Side-chain changes in a minibinder against a DUF2703 domain-containing protein

The starting design was a 79-residue minibinder that rested mainly through its first helix and first strand on the target, a DUF2703 domain-containing protein from the Terrabacteria group.

Target sequence: MEITFLYFEDCPSHEEALDRLREVLQEEGIESSIEMIRVETVEQAQDHCFVGSPTILVDGQDIISPSAGTRYGLACRVYALEDGRISPLPSREMIRRALRSALDHAHE

Starting binder sequence: SALILLMVLALLLTYRYYGRVIQEYLVTKKEAREYIRLAKREARRLFKDRSNIRMRFRVRRVGGLVRFRALIWRKGDAQ

Predicted structure:
Amino acid sequence: MEITFLYFEDCPSHEEALDRLREVLQEEGIESSIEMIRVETVEQAQDHCFVGSPTILVDGQDIISPSAGTRYGLACRVYALEDGRISPLPSREMIRRALRSALDHAHE
Amino acid sequence: SALILLMVLALLLTYRYYGRVIQEYLVTKKEAREYIRLAKREARRLFKDRSNIRMRFRVRRVGGLVRFRALIWRKGDAQ
Repeated sequence: MEITFLYFEDCPSHEEALDRLREVLQEEGIESSIEMIRVETVEQAQDHCFVGSPTILVDGQDIISPSAGTRYGLACRVYALEDGRISPLPSREMIRRALRSALDHAHE
Repeated sequence: SALILLMVLALLLTYRYYGRVIQEYLVTKKEAREYIRLAKREARRLFKDRSNIRMRFRVRRVGGLVRFRALIWRKGDAQ
């Protein structure tokens, strides 16, 4: 399992999101390292298909698929929670579901 | 466009949470103008008291596109 955390330094949510990711990994007993990618330029954002900070990839797949045609840039990202709230952070359940889904693919 | 609106909403909703937000894109001049128009419109719709809200937009030509930066902050926090 490969985990990638992409962030833009000037979006304030990334530290809390990373802490949340680490906590969920520990709760799930997953010992994967996290590849940290700091996106510093619009050109780098294009190279990484970066829609905004924070972005979490599990085996190269975004834990929440971005809307089609979303622009790449140095941007803050929002997540639509299941209860209808909008958050600058992915929920623990979004993270947990993505991690468990990746483990399920290993059983095919 | 719907895509520009999503970028604007991400700016404004993150501002609501943290009080200071920056975004930067490589876009057309037309897209930058649409972003600015939508940012002002949506801020009026989303925020009842705007007296402490500050917005700044910077545009720099990069070939056939512009490097567009949007900054929103709470007055007093960014000074």

Along the binder's first helix, Leu3, Met7, Leu13, Thr14 and Tyr17 met target Gly69, Arg71, Ile86, Cys76 and Pro88, respectively, while Tyr18 lay against target Pro12, Ser13 and Pro88. The first strand ran beside the target loop from Arg71 to Cys76, with a backbone hydrogen bond between binder Glu24 and target Leu74. Salt bridges joined binder Glu31 to target Arg71 and binder Arg67 to target Glu43.

All structures and effects came from computational modelling and scoring of the interface, not from experiment. Each candidate was built from and compared with the baseline, the best design so far, which was initially the starting design.

(1) Changing binder leucine 3 to arginine gave a candidate that scored about level with the baseline. The arginine, near the start of the first helix, kept the contact with target Gly69 and also reached target Arg71. This brought like charges together, which may have offset the added packing. The change was not kept.

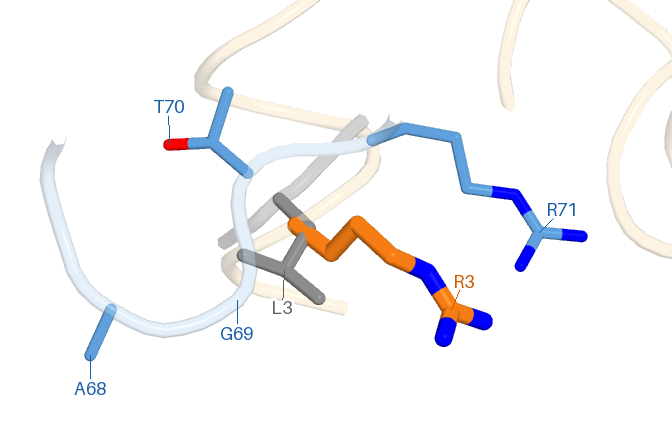
Binder leucine 3 (gray) to arginine (orange) is shown with target Gly69 and Arg71 (blue). Here and below, any dashes link polar atoms that lie close in one sampled model; the discussion ignores those that don't recur across predictions.

(2) Binder leucine 6 to asparagine, threonine 14 to methionine and leucine 26 to threonine together left predicted binding essentially unchanged. Position 6 had no persistent target contact in either form. Methionine extended the reach of helix position 14 from target Cys76 to Val78 and Pro88 as well, strand position 26 stayed at the fringe, and binder Arg67 gained contact with target Val42. The wider contact brought no net benefit, and the baseline stood.

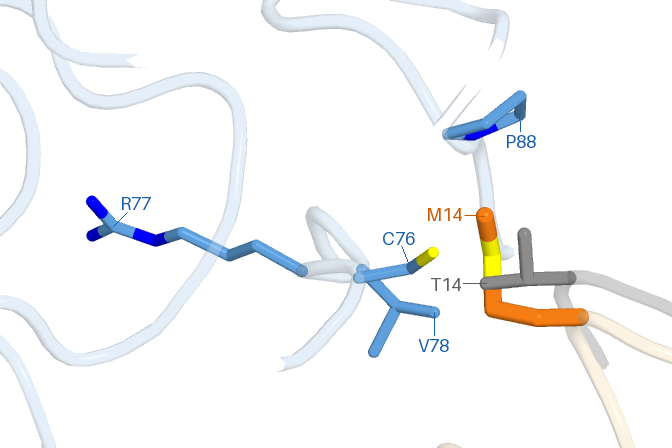
Binder threonine 14 to methionine is shown with target Cys76, Val78 and Pro88.

(3) With binder arginine 67 changed to lysine, the candidate scored on a par with the baseline. Either positive side chain could bridge from the third strand to target Glu43, consistent with a conservative exchange. Elsewhere, gains such as a hydrogen bond from binder Gln23 to the target Cys76 backbone came with lost contact between binder Tyr25 and target Tyr72. Arginine was retained.

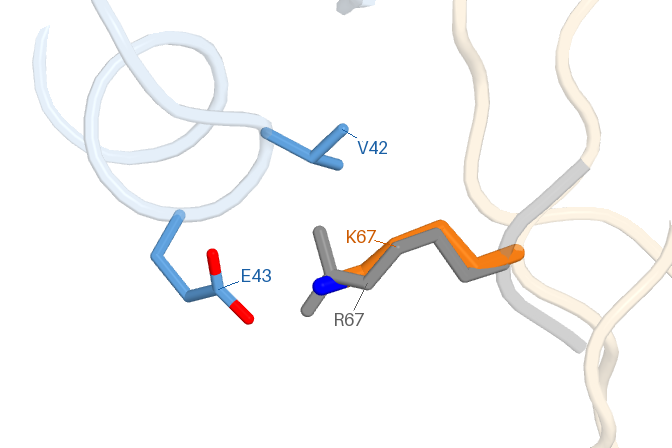
Binder arginine 67 to lysine is shown with target Val42 and Glu43.

(4) Binder threonine 14 to tryptophan was predicted neither to improve nor to impair binding appreciably. Where threonine had touched target Cys76, the large ring also covered target Cys11, Pro12, Ser13 and Pro88, and the residue hydrogen-bonded to the backbone of target Cys76 and Arg77. The site evidently had room for bulk, but the contacts did not explain why filling it earned nothing. Threonine stayed.

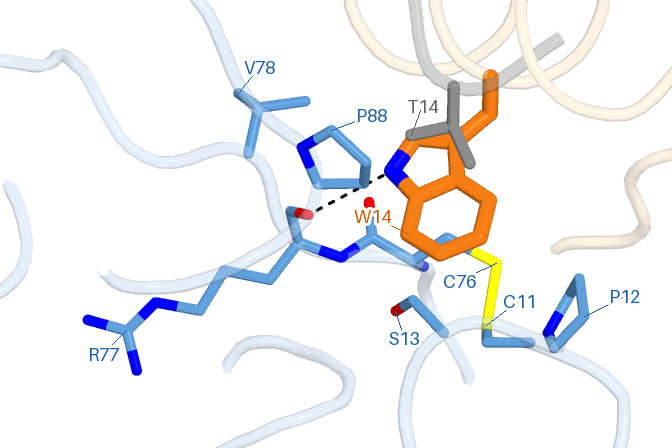
Binder threonine 14 to tryptophan is shown with target Pro12, Cys76, Arg77 and Pro88.

(5) When binder glutamine 23 was changed to glycine, the modelled interface deteriorated. Glutamine had rested on target Ala75, whereas glycine only grazed target Leu74 and Ala75. Nearby, binder Tyr25 lost its packing against target Arg71 and Tyr72, although some contacts formed elsewhere. Glycine lacks a side chain and favors strands poorly, so it may have loosened this segment. The change was dropped.

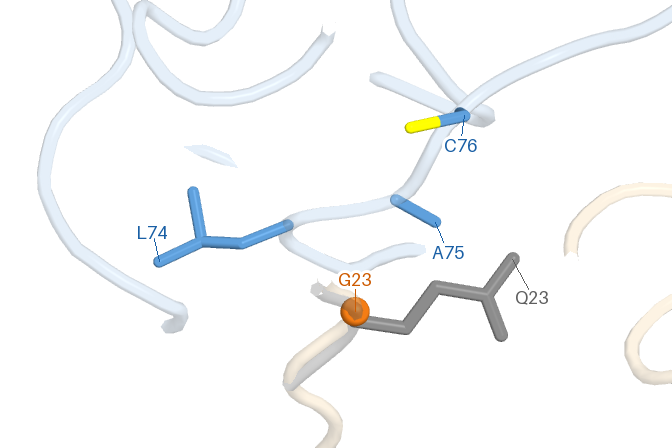
Binder glutamine 23 to glycine is shown with target Leu74, Ala75 and Cys76.

(6) The candidate changing binder tyrosine 18 to arginine scored far below the baseline and was set aside. The tyrosine, at the end of the first helix, had spanned target Pro12, Ser13 and Pro88; with arginine, the binder could not be placed reliably. Aromatic rings stack well against prolines, and a flexible, charged side chain was probably a poor substitute.

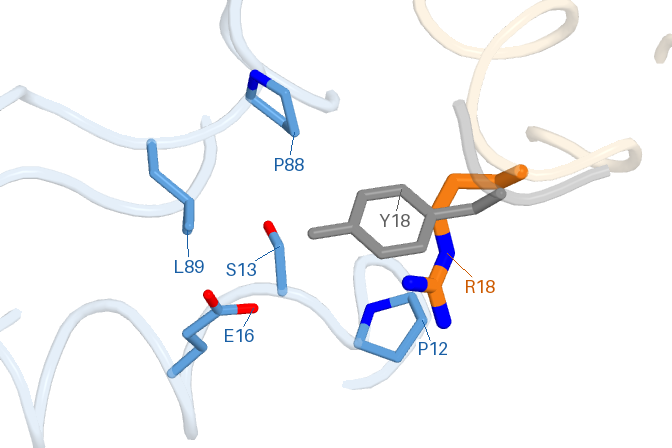
Binder tyrosine 18 to arginine is shown with target Pro12, Ser13 and Pro88.

(7) Binder glutamine 23 to isoleucine left the modelled interface about as good as before. Isoleucine lay on target Ala75 as glutamine had, and binder Ala10 picked up target Val78. The amide therefore seemed dispensable when a strand-favoring side chain supplied the same contact. The baseline kept glutamine.

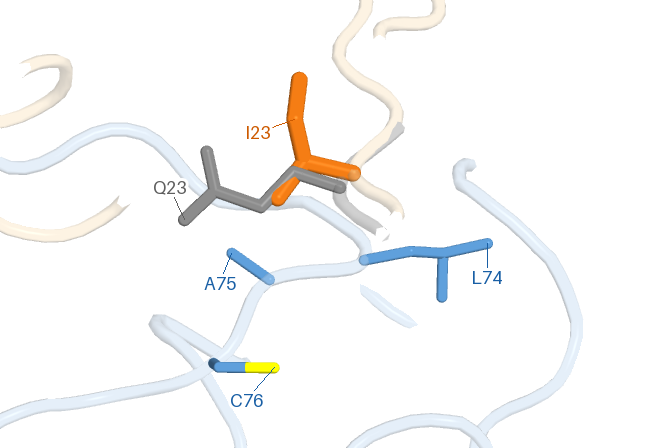
Binder glutamine 23 to isoleucine is shown with target Leu74, Ala75 and Cys76.

(8) Combining binder leucine 3 to arginine, tyrosine 18 to valine and glutamate 24 to methionine was predicted to impair binding. The binder sat differently, with position 3 moving from target Gly69 to Ser67 and the Ala68 backbone. Binder Val18 left the proline patch and only brushed target Phe8 and Asp10, while Met24 lost the contact with target Val42 and the backbone bond to target Leu74. Arginine 3 had been neutral alone, and the missing ring was a plausible cause, but the changes could not be separated. None was kept.

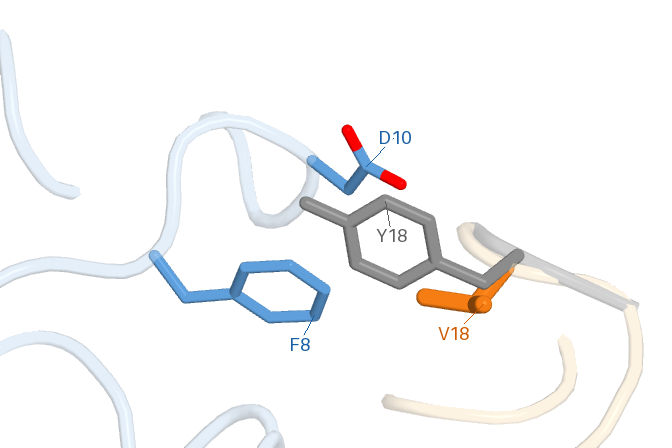
Binder tyrosine 18 to valine is shown with target Phe8 and Asp10, the old binder laid onto the new pose.

(9) Changing binder glutamine 23 to tyrosine produced a candidate that scored below the baseline. Tyrosine preserved the packing on target Ala75 and added a hydrogen bond to the target Cys76 backbone, so the contacts did not account for the decline. A bulky ring may fit less comfortably beside this loop than glutamine or isoleucine. Glutamine again remained.

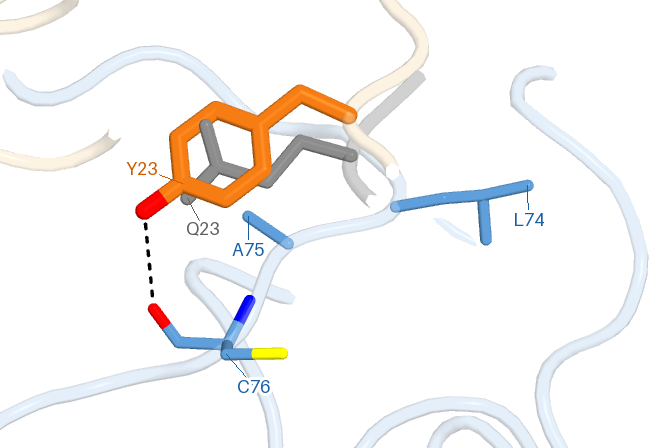
Binder glutamine 23 to tyrosine is shown with target Leu74, Ala75 and Cys76.

(10) With binder leucine 26 to threonine alone, the modelled interface deteriorated. Leucine had skimmed target Val42, Gln46 and Arg71, and threonine still skimmed Val42 and Arg71, while contacts were gained elsewhere. This offered no clear explanation. The same change had been part of neutral candidate 2, where its companions may have masked a cost. Leucine was retained.

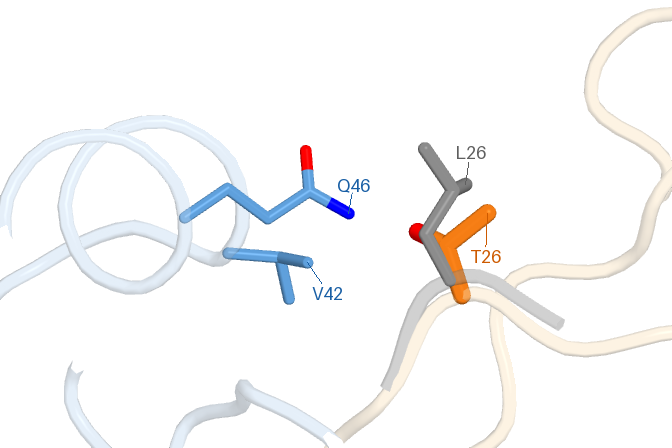
Binder leucine 26 to threonine is shown with target Val42 and Gln46.

(11) Binder valine 21 to alanine was predicted to improve binding greatly. Valine, in the first strand, had pressed against target Cys76, which alanine hardly reached. The gains appeared in the binder's first helix: Ala10 met target Val78, Thr14 met target Pro12, and Tyr17 hydrogen-bonded to the target Ile86 backbone. Removing bulk may have allowed the helix to settle more closely. This candidate became the baseline.

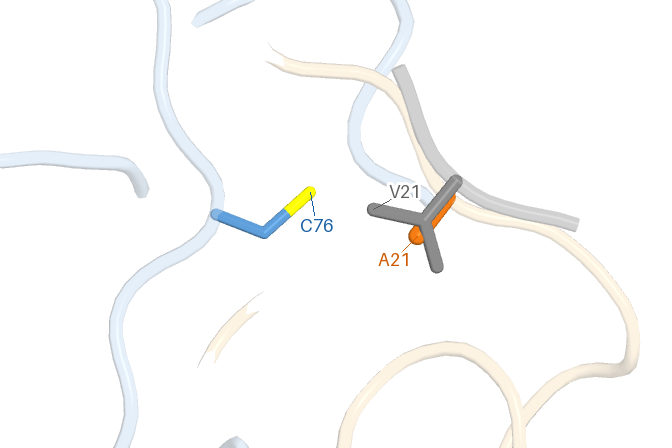
Binder valine 21 to alanine is shown with target Cys76.

(12) A candidate changing binder tyrosine 17 to serine, glutamine 23 to valine and glutamate 31 to glutamine scored far below the new baseline. Serine kept contact with target Pro88 but lost target Ser87 and the bond to the Ile86 backbone. Uncharged Gln31, in the binder's second helix, gave up the salt bridge to target Arg71, and new contacts from binder Leu26 and Val27 did not compensate. Since Val23 still rested on target Ala75, binder positions 17 and 31 were the likelier causes, though neither was tested alone. All the changes were discarded.

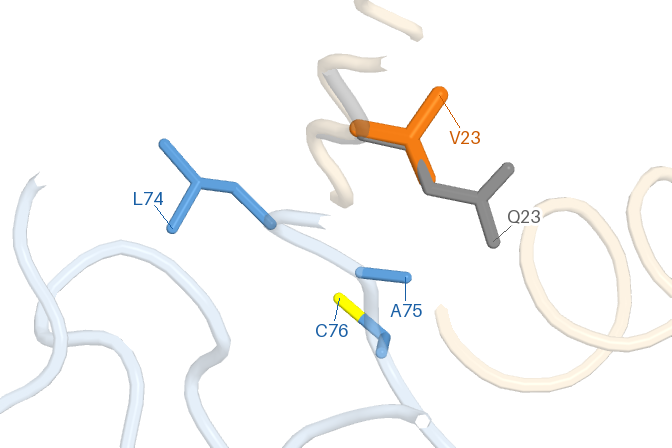
Binder glutamine 23 to valine is shown with target Leu74, Ala75 and Cys76.

(13) Binder leucine 3 to alanine made little difference to predicted binding. The shorter side chain nearly lost touch with target Gly69, suggesting that leucine's packing there had contributed little. The baseline was unchanged.

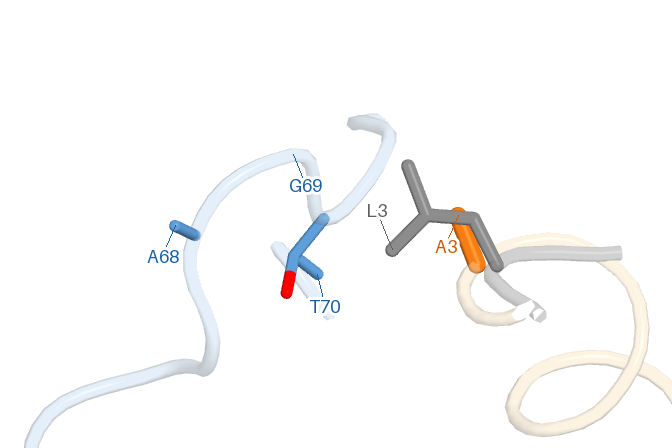
Binder leucine 3 to alanine is shown with target Ala68, Gly69 and Thr70.

(14) After binder arginine 60 was changed to lysine, the candidate scored about the same as the baseline. Neither residue at this second-strand position engaged the target consistently, and the charge was conserved, which probably explained the indifference. Arginine stayed.

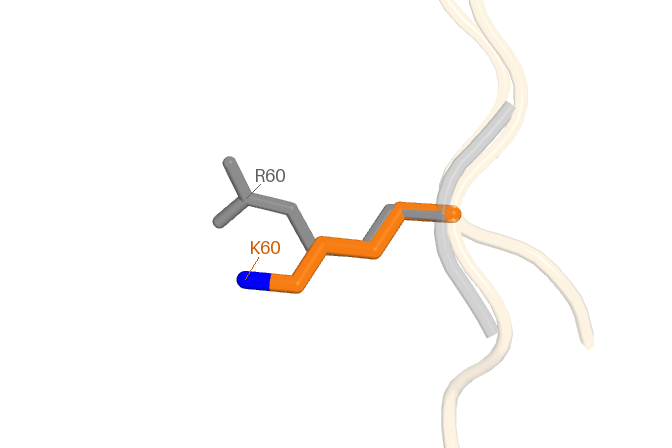
Binder arginine 60 to lysine is shown, with no target residue near enough to be drawn.

(15) Changing binder arginine 20 to serine was predicted to impair binding. In the baseline, this first-strand arginine hydrogen-bonded to the target Asp10 backbone and lay against target Pro12. Serine lost the bond and kept only a glancing contact with the proline, presumably because it was too short to span the gap. The change was not adopted.

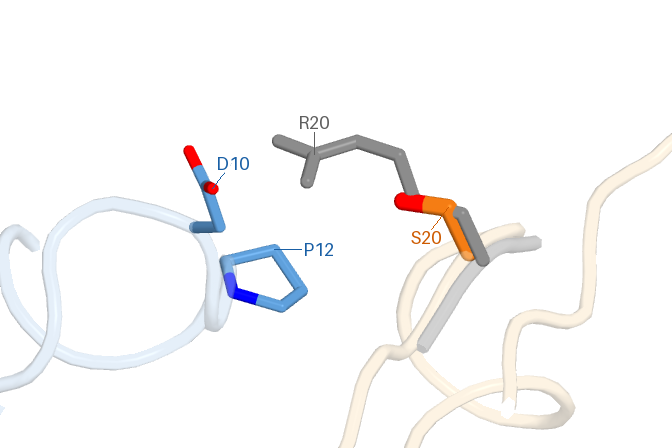
Binder arginine 20 to serine is shown with target Asp10 and Pro12.

(16) With binder leucine 3 to threonine, isoleucine 22 to leucine and arginine 67 to glutamate, the modelled interface improved. Threonine replaced packing on target Gly69 with a hydrogen bond to its backbone, and also touched target Arg71. Leucine covered target Phe8 and Asp10 as isoleucine had. Glutamate forfeited the salt bridge to target Glu43, and some first-helix contacts also lapsed. The new hydrogen bond or a better fit at binder position 22 may have outweighed these losses, but no single change could be credited. All three were carried forward.

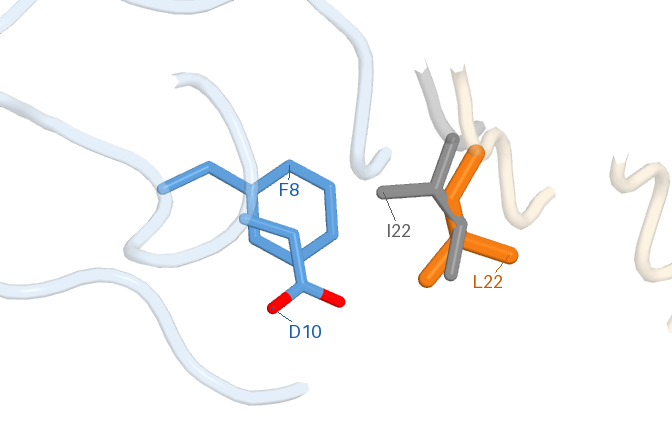
Binder isoleucine 22 to leucine is shown with target Phe8 and Asp10.

(17) The candidate changing binder glutamate 24 to valine scored above the baseline. Valine preserved the packing and backbone bond with target Leu74 and restored contact with target Val42, while binder Arg20 formed a salt bridge with target Asp10. A nonpolar, strand-favoring residue probably suited the target's leucine and valine better than a carboxylate did. The change was kept.

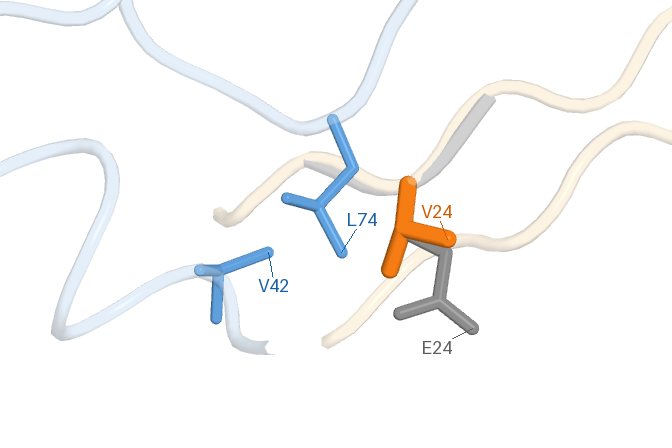
Binder glutamate 24 to valine is shown with target Val42 and Leu74.

Candidate 17 was the best overall and scored far above the starting design, with a confidently predicted interface. It carried leucine 3 to threonine, valine 21 to alanine, isoleucine 22 to leucine, glutamate 24 to valine and arginine 67 to glutamate.

Final binder sequence: SATILLMVLALLLTYRYYGRALQVYLVTKKEAREYIRLAKREARRLFKDRSNIRMRFRVRRVGGLVEFRALIWRKGDAQ

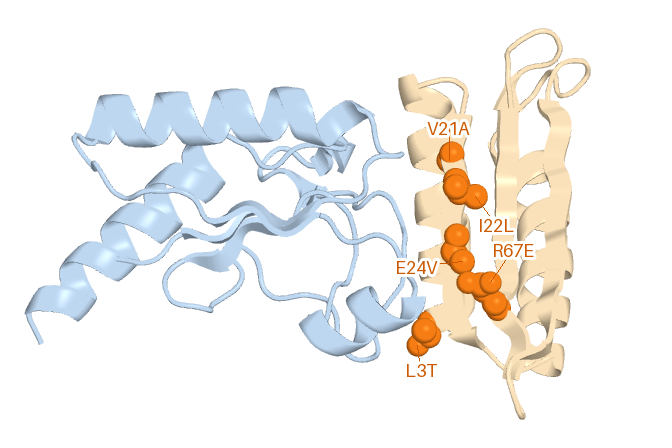
The final complex is shown with the target in pale blue, the binder in pale orange and the side chains that differ from the start as orange spheres.

For this target, the predictions favored a binder strand bonded to the target Leu74 backbone, with a small residue at binder position 21 and nonpolar valine at 24. On the same strand, they favored long, positive Arg20 near target Asp10, an aliphatic residue at 22 against target Phe8, glutamine or isoleucine at 23 over target Ala75, and leucine at 26. In the first helix, they favored Tyr18 on the target's prolines and, on evidence from combined changes only, Tyr17 near target Ile86 and Thr3 near target Gly69. Negative Glu31 opposite target Arg71 had similarly indirect support, while binder Met7 and Tyr25 also met that arginine but were never varied. Extra bulk at binder position 14 brought no predicted gain, and the salt bridge to target Glu43 appeared dispensable. The predictions argued against arginine at binder position 18, serine at 20, glycine or tyrosine at 23, threonine alone at 26, and giving up Tyr17 and Glu31 together.